Client: The target is methylmalonyl-CoA epimerase: MKLEHIGIAVKDLAASNELFASLLGRAHYKIEAVESEGVSTSFFMAGESKIELLEASRADSPIAKFIEKRGEGIHHLAFEVEDIEAEMKRLQAEGYRLLNETPKRGADNKLICFLHPKSSNGVLVELCQSIKD

The starting nanobody is: QVQLVESGGGLVQAGGSLRLSCAASGFDDDDYGIRWYRQAPGKEREWVAAIWIFNGDTYYADSVKGRFTISRDNAKNTVYLQMNSLKPEDTAVYYCNVRTIWRLDSRFDYWGQGTQVTVSA

This is the structural model for those sequences.
């Protein structure tokens, strides 16, 4: 299992892009807007892992509500795994609460699932597995 | 563990009113919102209204503003959609859906089974 990315909720993407560019020593390499979900994301490389800065583009966005309730900060951690079904079974047997009963197809040709934040000290954990076709 | 059950659909004449219910269970906190969607035959599912549980904020599609009202009863874990001044174009299957502050992709939302609303001319 390796860290694939960290998602960070921010109020002002432009300001945080400058902050993280200075912190990481390199600018973001991509910005994606998903208007239907009300989120804009900046992507940074940090070694083999990514930093994803998440800005709400609408007041009803999950990111806007996350910030309203919890402030700016880490929204989720994503770990890449070799066998997501085996990991889900292991974690469930160990008492972790899965938000998905089966893996679901996510972005970037990956299978994904989530652990409830109460299982992980208030941090949403994502597991992901690359689909090789 | 999350379960959503819609009820309150039926047949009503144009200009009439109907109240839908979405009973939600399996939540440990109020980190979620309830959204209503509808789907007419041969059309894509469209968003109608939303309410966030922790603060009661409400949102409406332009097509229903002033006619529909979303509300909550947190003691019963139930969200209501009051539909007034109904039109034939409101005919659809109505679904409730849960969105959390933790999910950035609606494909992973929890959905109910739907309830039919039919508005006759």
């Amino acid at each position: 299992m390796k860290l694939e990315h960290i998602g960070i909720a921010v109020k002002d993407l432009a300001a945080s892009n400058e902050l993280f560019a200075s912190l990481l020593g390199r600018a973001h390499y991509k910005i994606e807007a998903v208007e239907s979900e009300g989120v804009s994301t900046s992507f940074f490389m940090a070694g083999e892992s990514k930093i994803e800065l998440l800005e709400a583009s609408r007041a009803d966005s999950p990111i806007a509500k996350f910030i309203e309730k919890r402030g700016e900060g880490i929204h989720h951690l994503a770990f890449e795994v070799e066998d997501i079904e085996a990991e889900m079974k292991r974690l469930q047997a160990e008492g972790y609460r899965l938000l998905n009963e089966t893996p679901k197809r996510g972005a970037d040709n990956k299978l994904i699932c989530f652990l409830h934040p109460k299982s992980s000290n208030g941090v949403l954990v994502e597991l992901c597995q690359s689909i090789k076709d | 563990q999350v379960q959503l059950v819609e009820s309150g659909g039926g047949l009503v004449q144009a200009g009439g009113s109907l109240r839908l219910s979405c009973a939600a269970s399996g939540f440990d906190d109020d980190d979620y919102g309830i959204r209503w969607y509808r789907q007419a035959p041969g059309k894509e599912r469209e968003w109608v209204a939303a309410i966030w549980i922790f603060n009661g904020d409400t949102y409406y599609a332009d097509s229903v503003k002033g006619r529909f009202t979303i509300s909550r009863d947190n003691a019963k874990n139930t969200v209501y959609l009051q539909m007034n001044s109904l039109k034939p174009e409101d005919t659809a299957v109505y679904y409730c859906n849960v969105r959390t502050i933790w999910r950035l992709d609606s494909r992973f939302d929890y959905w109910g089974q739907g309830t039919q609303v039919t508005v006759s001319a």

Consultant: All structures and binding effects here are predictions from scoring modelled interfaces, not measurements.

Client: Numbering each chain sequentially, what do F54W and F108T do in the first step?

Consultant: Predicted binding is much weaker. The binder's Phe54, in CDR2, lies against the target's helical Lys65, Glu68 and Lys69, while Phe108, in CDR3, meets the target's Lys104 and Ile112. Tryptophan may crowd one site or threonine underfill the other, but the variant cannot be placed reliably. The starting design remains the template.

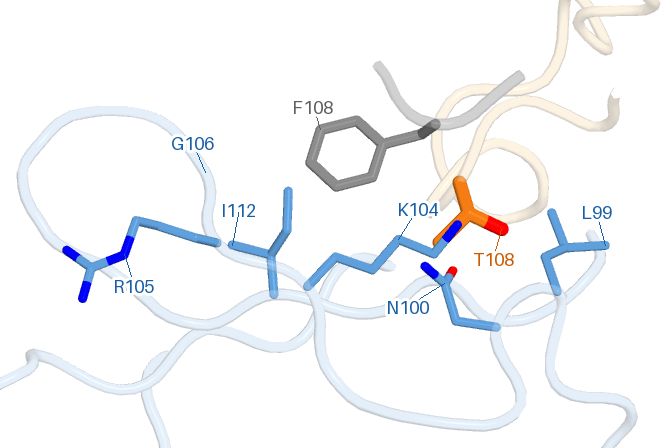
F108T laid onto the earlier pose near the target's Lys104 and Ile112, with the old side chain gray, the new one orange and target residues blue. Here and below, any dashes link polar atoms that lie close in one sampled model; only those that persist from model to model count as bonds in the text.

Client: What about N55Q with W102M?

Consultant: They are expected to hurt badly. The binder's Asn55 hydrogen-bonds to the target's Glu68, and Trp102 spreads over the target's Phe66, Arg70, Pro117 and Leu124. Methionine plausibly cannot replace that broad ring, though the longer glutamine could also be responsible. No dependable pose emerges to show which.

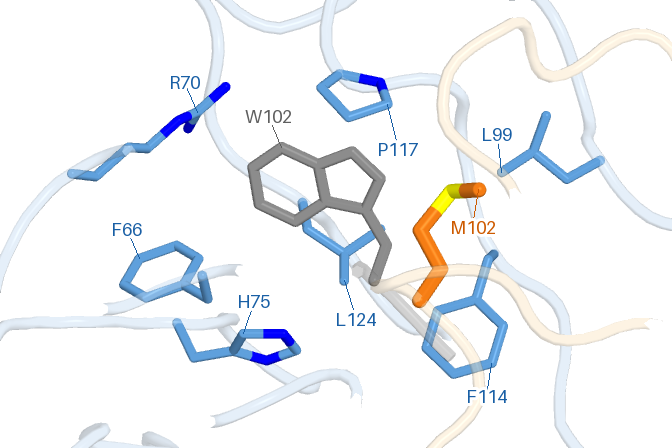
W102M with the target's Phe66, Arg70, Pro117 and Leu124.

Client: And R99Y with R107E, both in CDR3?

Consultant: This pair is inferior by the score. The binder's Arg99 forms a salt bridge with the target's Glu37 and contacts Pro62, while Arg107 only grazes the target's stretch from Lys104 to Ala107. The mutations remove the bridging charge and reverse the other, but the new binding mode is too uncertain to interpret.

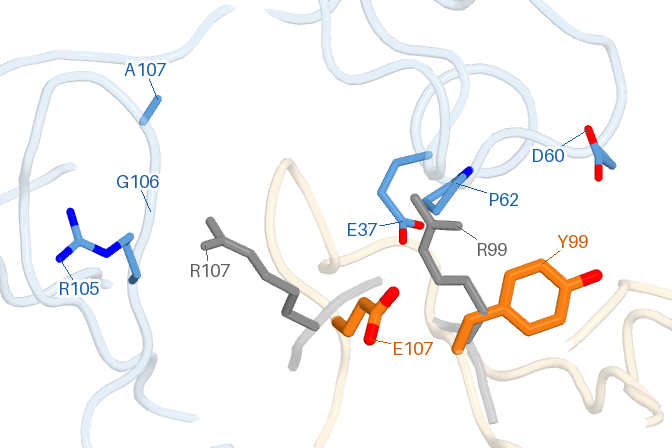
R99Y and R107E near the target's Glu37, Pro62 and Arg105.

Client: How does R99V fare?

Consultant: It is expected to help, and gives the new template. Valine keeps the contact with the target's Pro62 but gives up the Glu37 salt bridge, and the binder's Phe108 loses touch with the target's Ile112. Those losses do not explain a gain. Perhaps a compact, nonpolar side chain suits the space beside the proline better than a long, charged one.

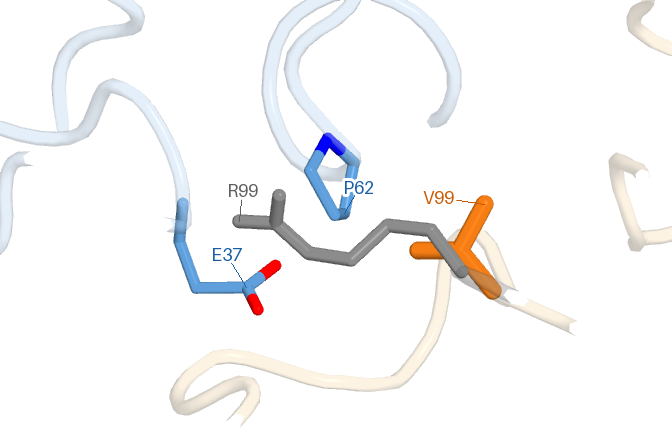
R99V beside the target's Glu37 and Pro62.

Client: What happens with D57W and I101G?

Consultant: Predicted binding becomes far weaker, with no trustworthy pose. The binder's Asp57 pairs with the target's Lys65, although it also sits near the like-charged Glu68. Ile101 rests on the target's Lys65, Phe66 and Arg70, and its backbone hydrogen-bonds to His75. Tryptophan removes the charge, while glycine removes a hydrophobic side chain and may loosen CDR3. Either could be costly.

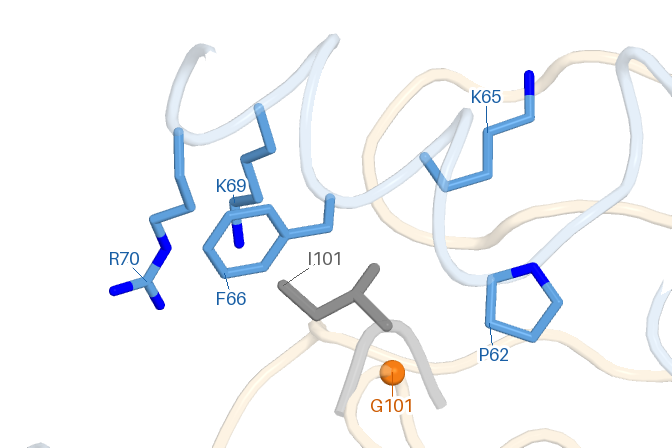
I101G laid onto the earlier pose, near the target's Lys65, Phe66 and Arg70.

Client: Suppose the mutations are Y59Q and F108Y?

Consultant: By the score, that design is inferior. The binder's Tyr59 lies along the target's Ala59, Asp60 and Lys65 and hydrogen-bonds to the lysine; glutamine retains only the Asp60 contact. Phe108 touches the target's Leu99 and Lys104, whereas tyrosine finds no lasting partner. New polar links to the target's His116 and Asp60 appear elsewhere, but apparently do not make up for the lost ring contacts.

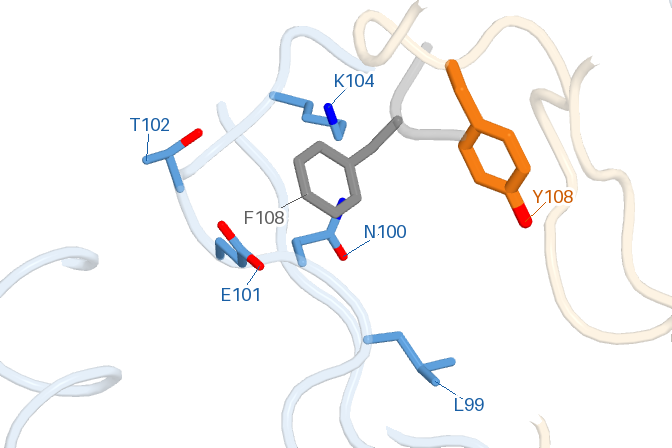
F108Y near the target's Leu99 and Lys104.

Client: What does R103A do?

Consultant: Predicted binding is essentially unchanged, so the template stays. In it, the binder's Arg103 only brushes the target's Glu37, Pro62 and His75, and alanine just skims Pro62. The binder's Asp28 also loses its packing against the target's Lys118. The long arginine seems to contribute little here.

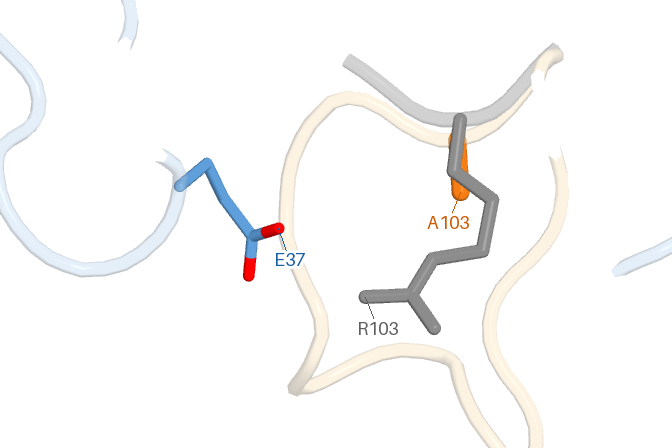
R103A near the target's Glu37.

Client: And R103Y together with D105S?

Consultant: They leave the design about level by the score, and are not kept. Unlike the loosely engaged arginine, Tyr103 settles against the target's Phe114. Binder position 105 remains marginal, with serine grazing the target's Glu37 as aspartate does. Elsewhere, hydrogen bonds form to the target's Glu101 and Asp60, while one to Arg105 and the packing against Lys118 disappear. The gains and losses may cancel.

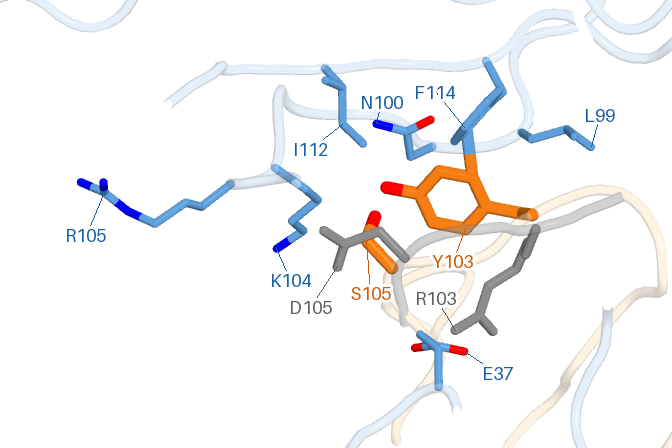
R103Y and D105S with the target's Glu37, Arg105 and Phe114.

Client: How about W52E and L104M?

Consultant: These are expected to hurt severely. The binder's Trp52, in CDR2, covers the target's Pro62 and Lys65, and Leu104 nestles among the target's Leu54, Ile63, His75 and Phe114. Glutamate puts a charge where a large ring lay, and methionine is more flexible than leucine. The first looks more disruptive, but that is inference, as the variant has no reliable pose.

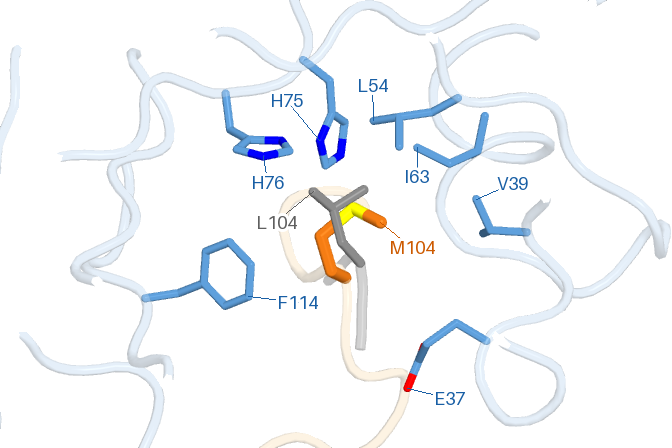
L104M among the target's Leu54, Ile63, His75 and Phe114.

Client: What if R103A is combined with R107A?

Consultant: Predicted binding is stronger, and both mutations enter the template. The binder's Ala103 now sits against the target's Pro62. Arg107 had touched the target's Lys104 and hydrogen-bonded to the Arg105 backbone; alanine contacts Phe114 instead. The binder also gains hydrogen bonds to the target's Lys118, His116 and Asp60. Since R103A alone is neutral, R107A or the combination probably matters, perhaps by letting CDR3 approach nonpolar surface with less bulk and charge.

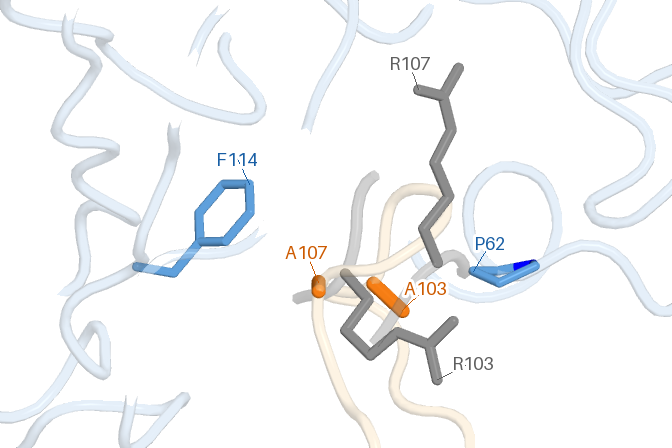
R103A and R107A near the target's Pro62 and Phe114, with the old binder laid onto the new pose.

Client: What comes of I53V and T100D?

Consultant: The result is superior by the score and becomes the template. Binder position 53, in CDR2, has no consistent target contact before or after, and position 100, in CDR3, only skims the target's Pro62. Elsewhere, the binder's Ile101 gains contact with the target's Arg70, and Phe108 with His116. The binder's Arg35 loses both a salt bridge to the target's Glu37 and an unfavorable approach to Arg58, and a hydrogen bond to His116 goes. The effect seems indirect, and neither mutation can be credited alone.

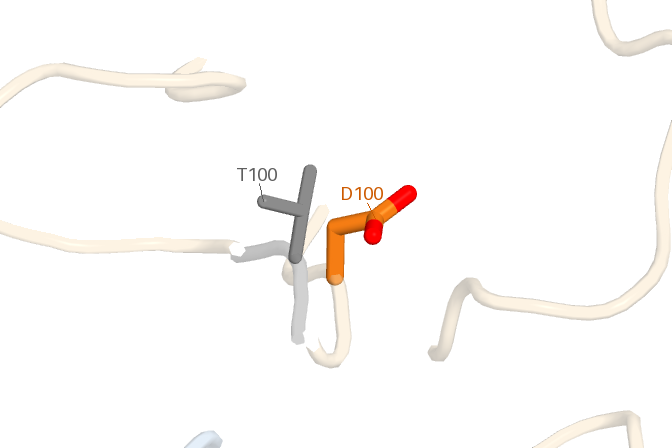
T100D, with no target residue close enough to be drawn.

Client: And I34V with D105G?

Consultant: That step is expected to hurt. Neither isoleucine nor valine at binder position 34, in CDR1, steadily touches the target. The binder's Asp105 lies against the target's Ile112 and Phe114, uncomfortably near Glu37; glycine removes the repulsion but also the packing. Contacts with the target's Lys118, His76 and His116 fade too, despite gains at Lys69 and His75. This step cannot separate the two mutations.

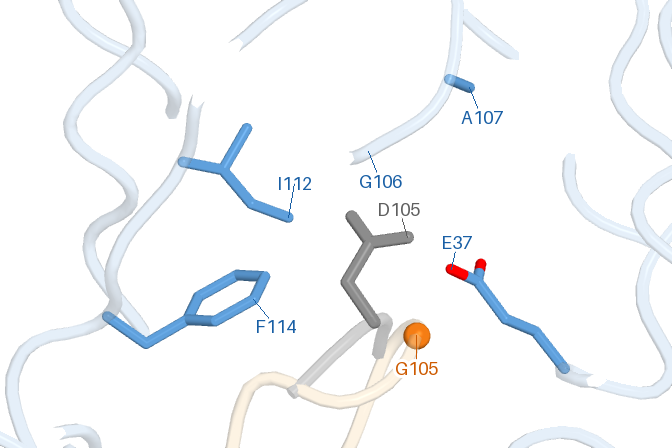
D105G near the target's Glu37, Ile112 and Phe114.

Client: What does I34V do by itself?

Consultant: Predicted binding is weaker here too, so the previous loss need not come from glycine. Position 34 still makes no steady contact, yet the binder's Ile101, Leu104 and Phe108 lose their contacts with the target's Arg70, His76 and His116, respectively. Asp31 and Ser106 of the binder gain interactions, apparently without compensating. Isoleucine's extra carbon may help support the binding loops from within.

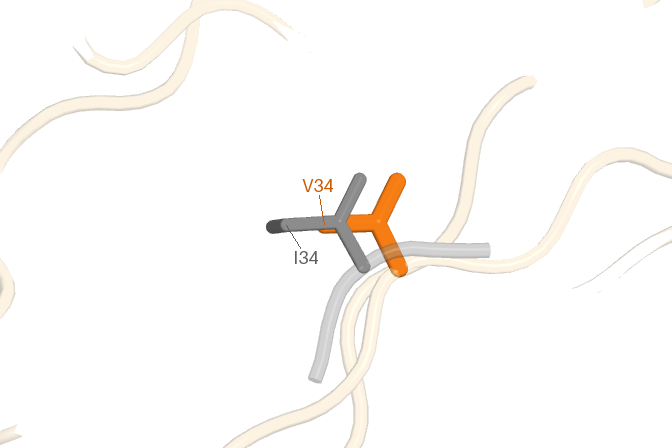
I34V, with no target residue near enough to be shown.

Client: And I34V with V99R?

Consultant: That design is far inferior by the score. Val34 again stays off the interface, while the binder's Arg99 trades valine's contact with the target's Pro62 for the Glu37 salt bridge. Packing against the target's Lys118 and His116 is lost. The drop exceeds that of I34V alone, which agrees with the earlier preference for valine at 99: a salt bridge does not guarantee a better fit.

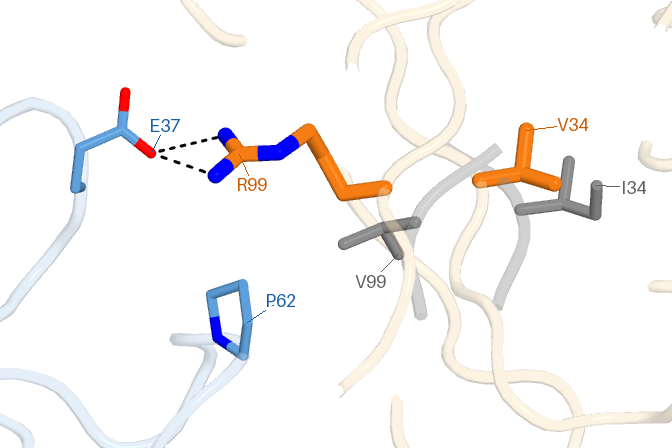
V99R and I34V, with the target's Glu37 and Pro62.

Client: What about F54W with D105T?

Consultant: Much weaker binding is predicted. The binder's Trp54 keeps phenylalanine's contacts with the target's Glu68 and Lys69 but loses Lys65. Thr105 sheds the charge near the target's Glu37, yet only grazes Ile112 and no longer meets Phe114. The binder's Trp52, Trp102 and Phe108 each lose a contact as well. Both designs carrying F54W fare badly, which casts suspicion on the larger ring without isolating it.

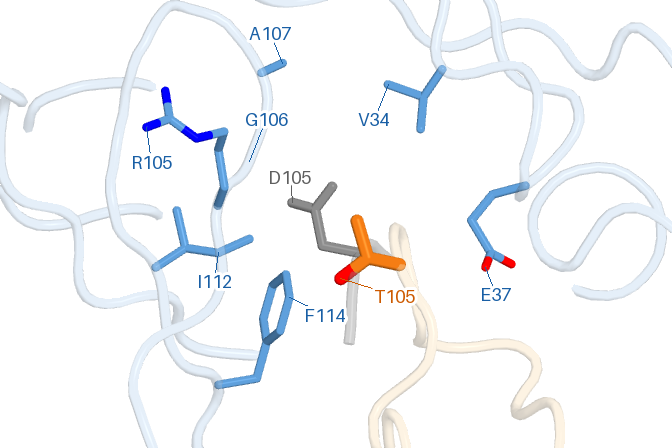
D105T near the target's Glu37, Ile112 and Phe114.

Client: Which design is best overall?

Consultant: The template carrying I53V, R99V, T100D, R103A and R107A. It is far superior to the start by the score, although its predicted interface is only moderately certain. Its sequence is: QVQLVESGGGLVQAGGSLRLSCAASGFDDDDYGIRWYRQAPGKEREWVAAIWVFNGDTYYADSVKGRFTISRDNAKNTVYLQMNSLKPEDTAVYYCNVVDIWALDSAFDYWGQGTQVTVSA

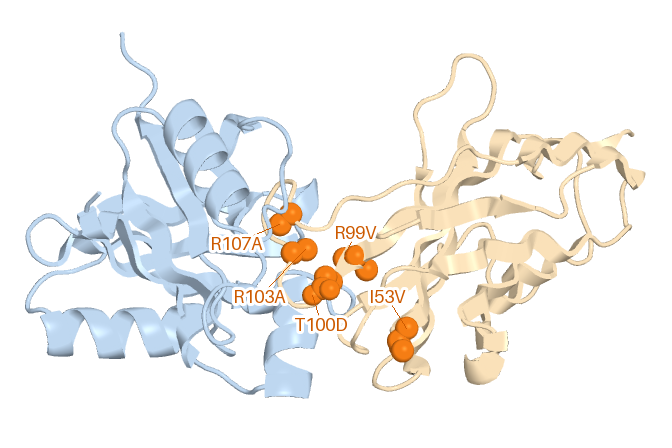
The final complex, with the target pale blue, the binder pale orange and side chains that differ from the start as orange spheres.

Client: So what does this target want from a binder?

Consultant: The predictions favor aromatic and hydrophobic cover for the target's helix from Pro62 to Arg70, supplied by the binder's Trp52, Phe54, Tyr59, Ile101 and Trp102. Further along CDR3, Leu104 meets the target's His76, and Phe108 meets Leu99 and His116. Most of these were changed only in pairs, so their individual importance is uncertain.

Around them, the models place the binder's Asp28 to Asp31 against the target's Arg97, Lys118 and Lys69, with Asp57 at Lys65 and Asn55 at Glu68. Near the target's Pro62 and Phe114, they favor small nonpolar side chains: valine at binder position 99 and the alanine pair at 103 and 107. Val53 with Asp100 is also favored, apparently indirectly. The predictions argue against restoring Arg99 for its salt bridge, trimming Ile34 to valine and, more tentatively, replacing the aromatic residues that line the interface.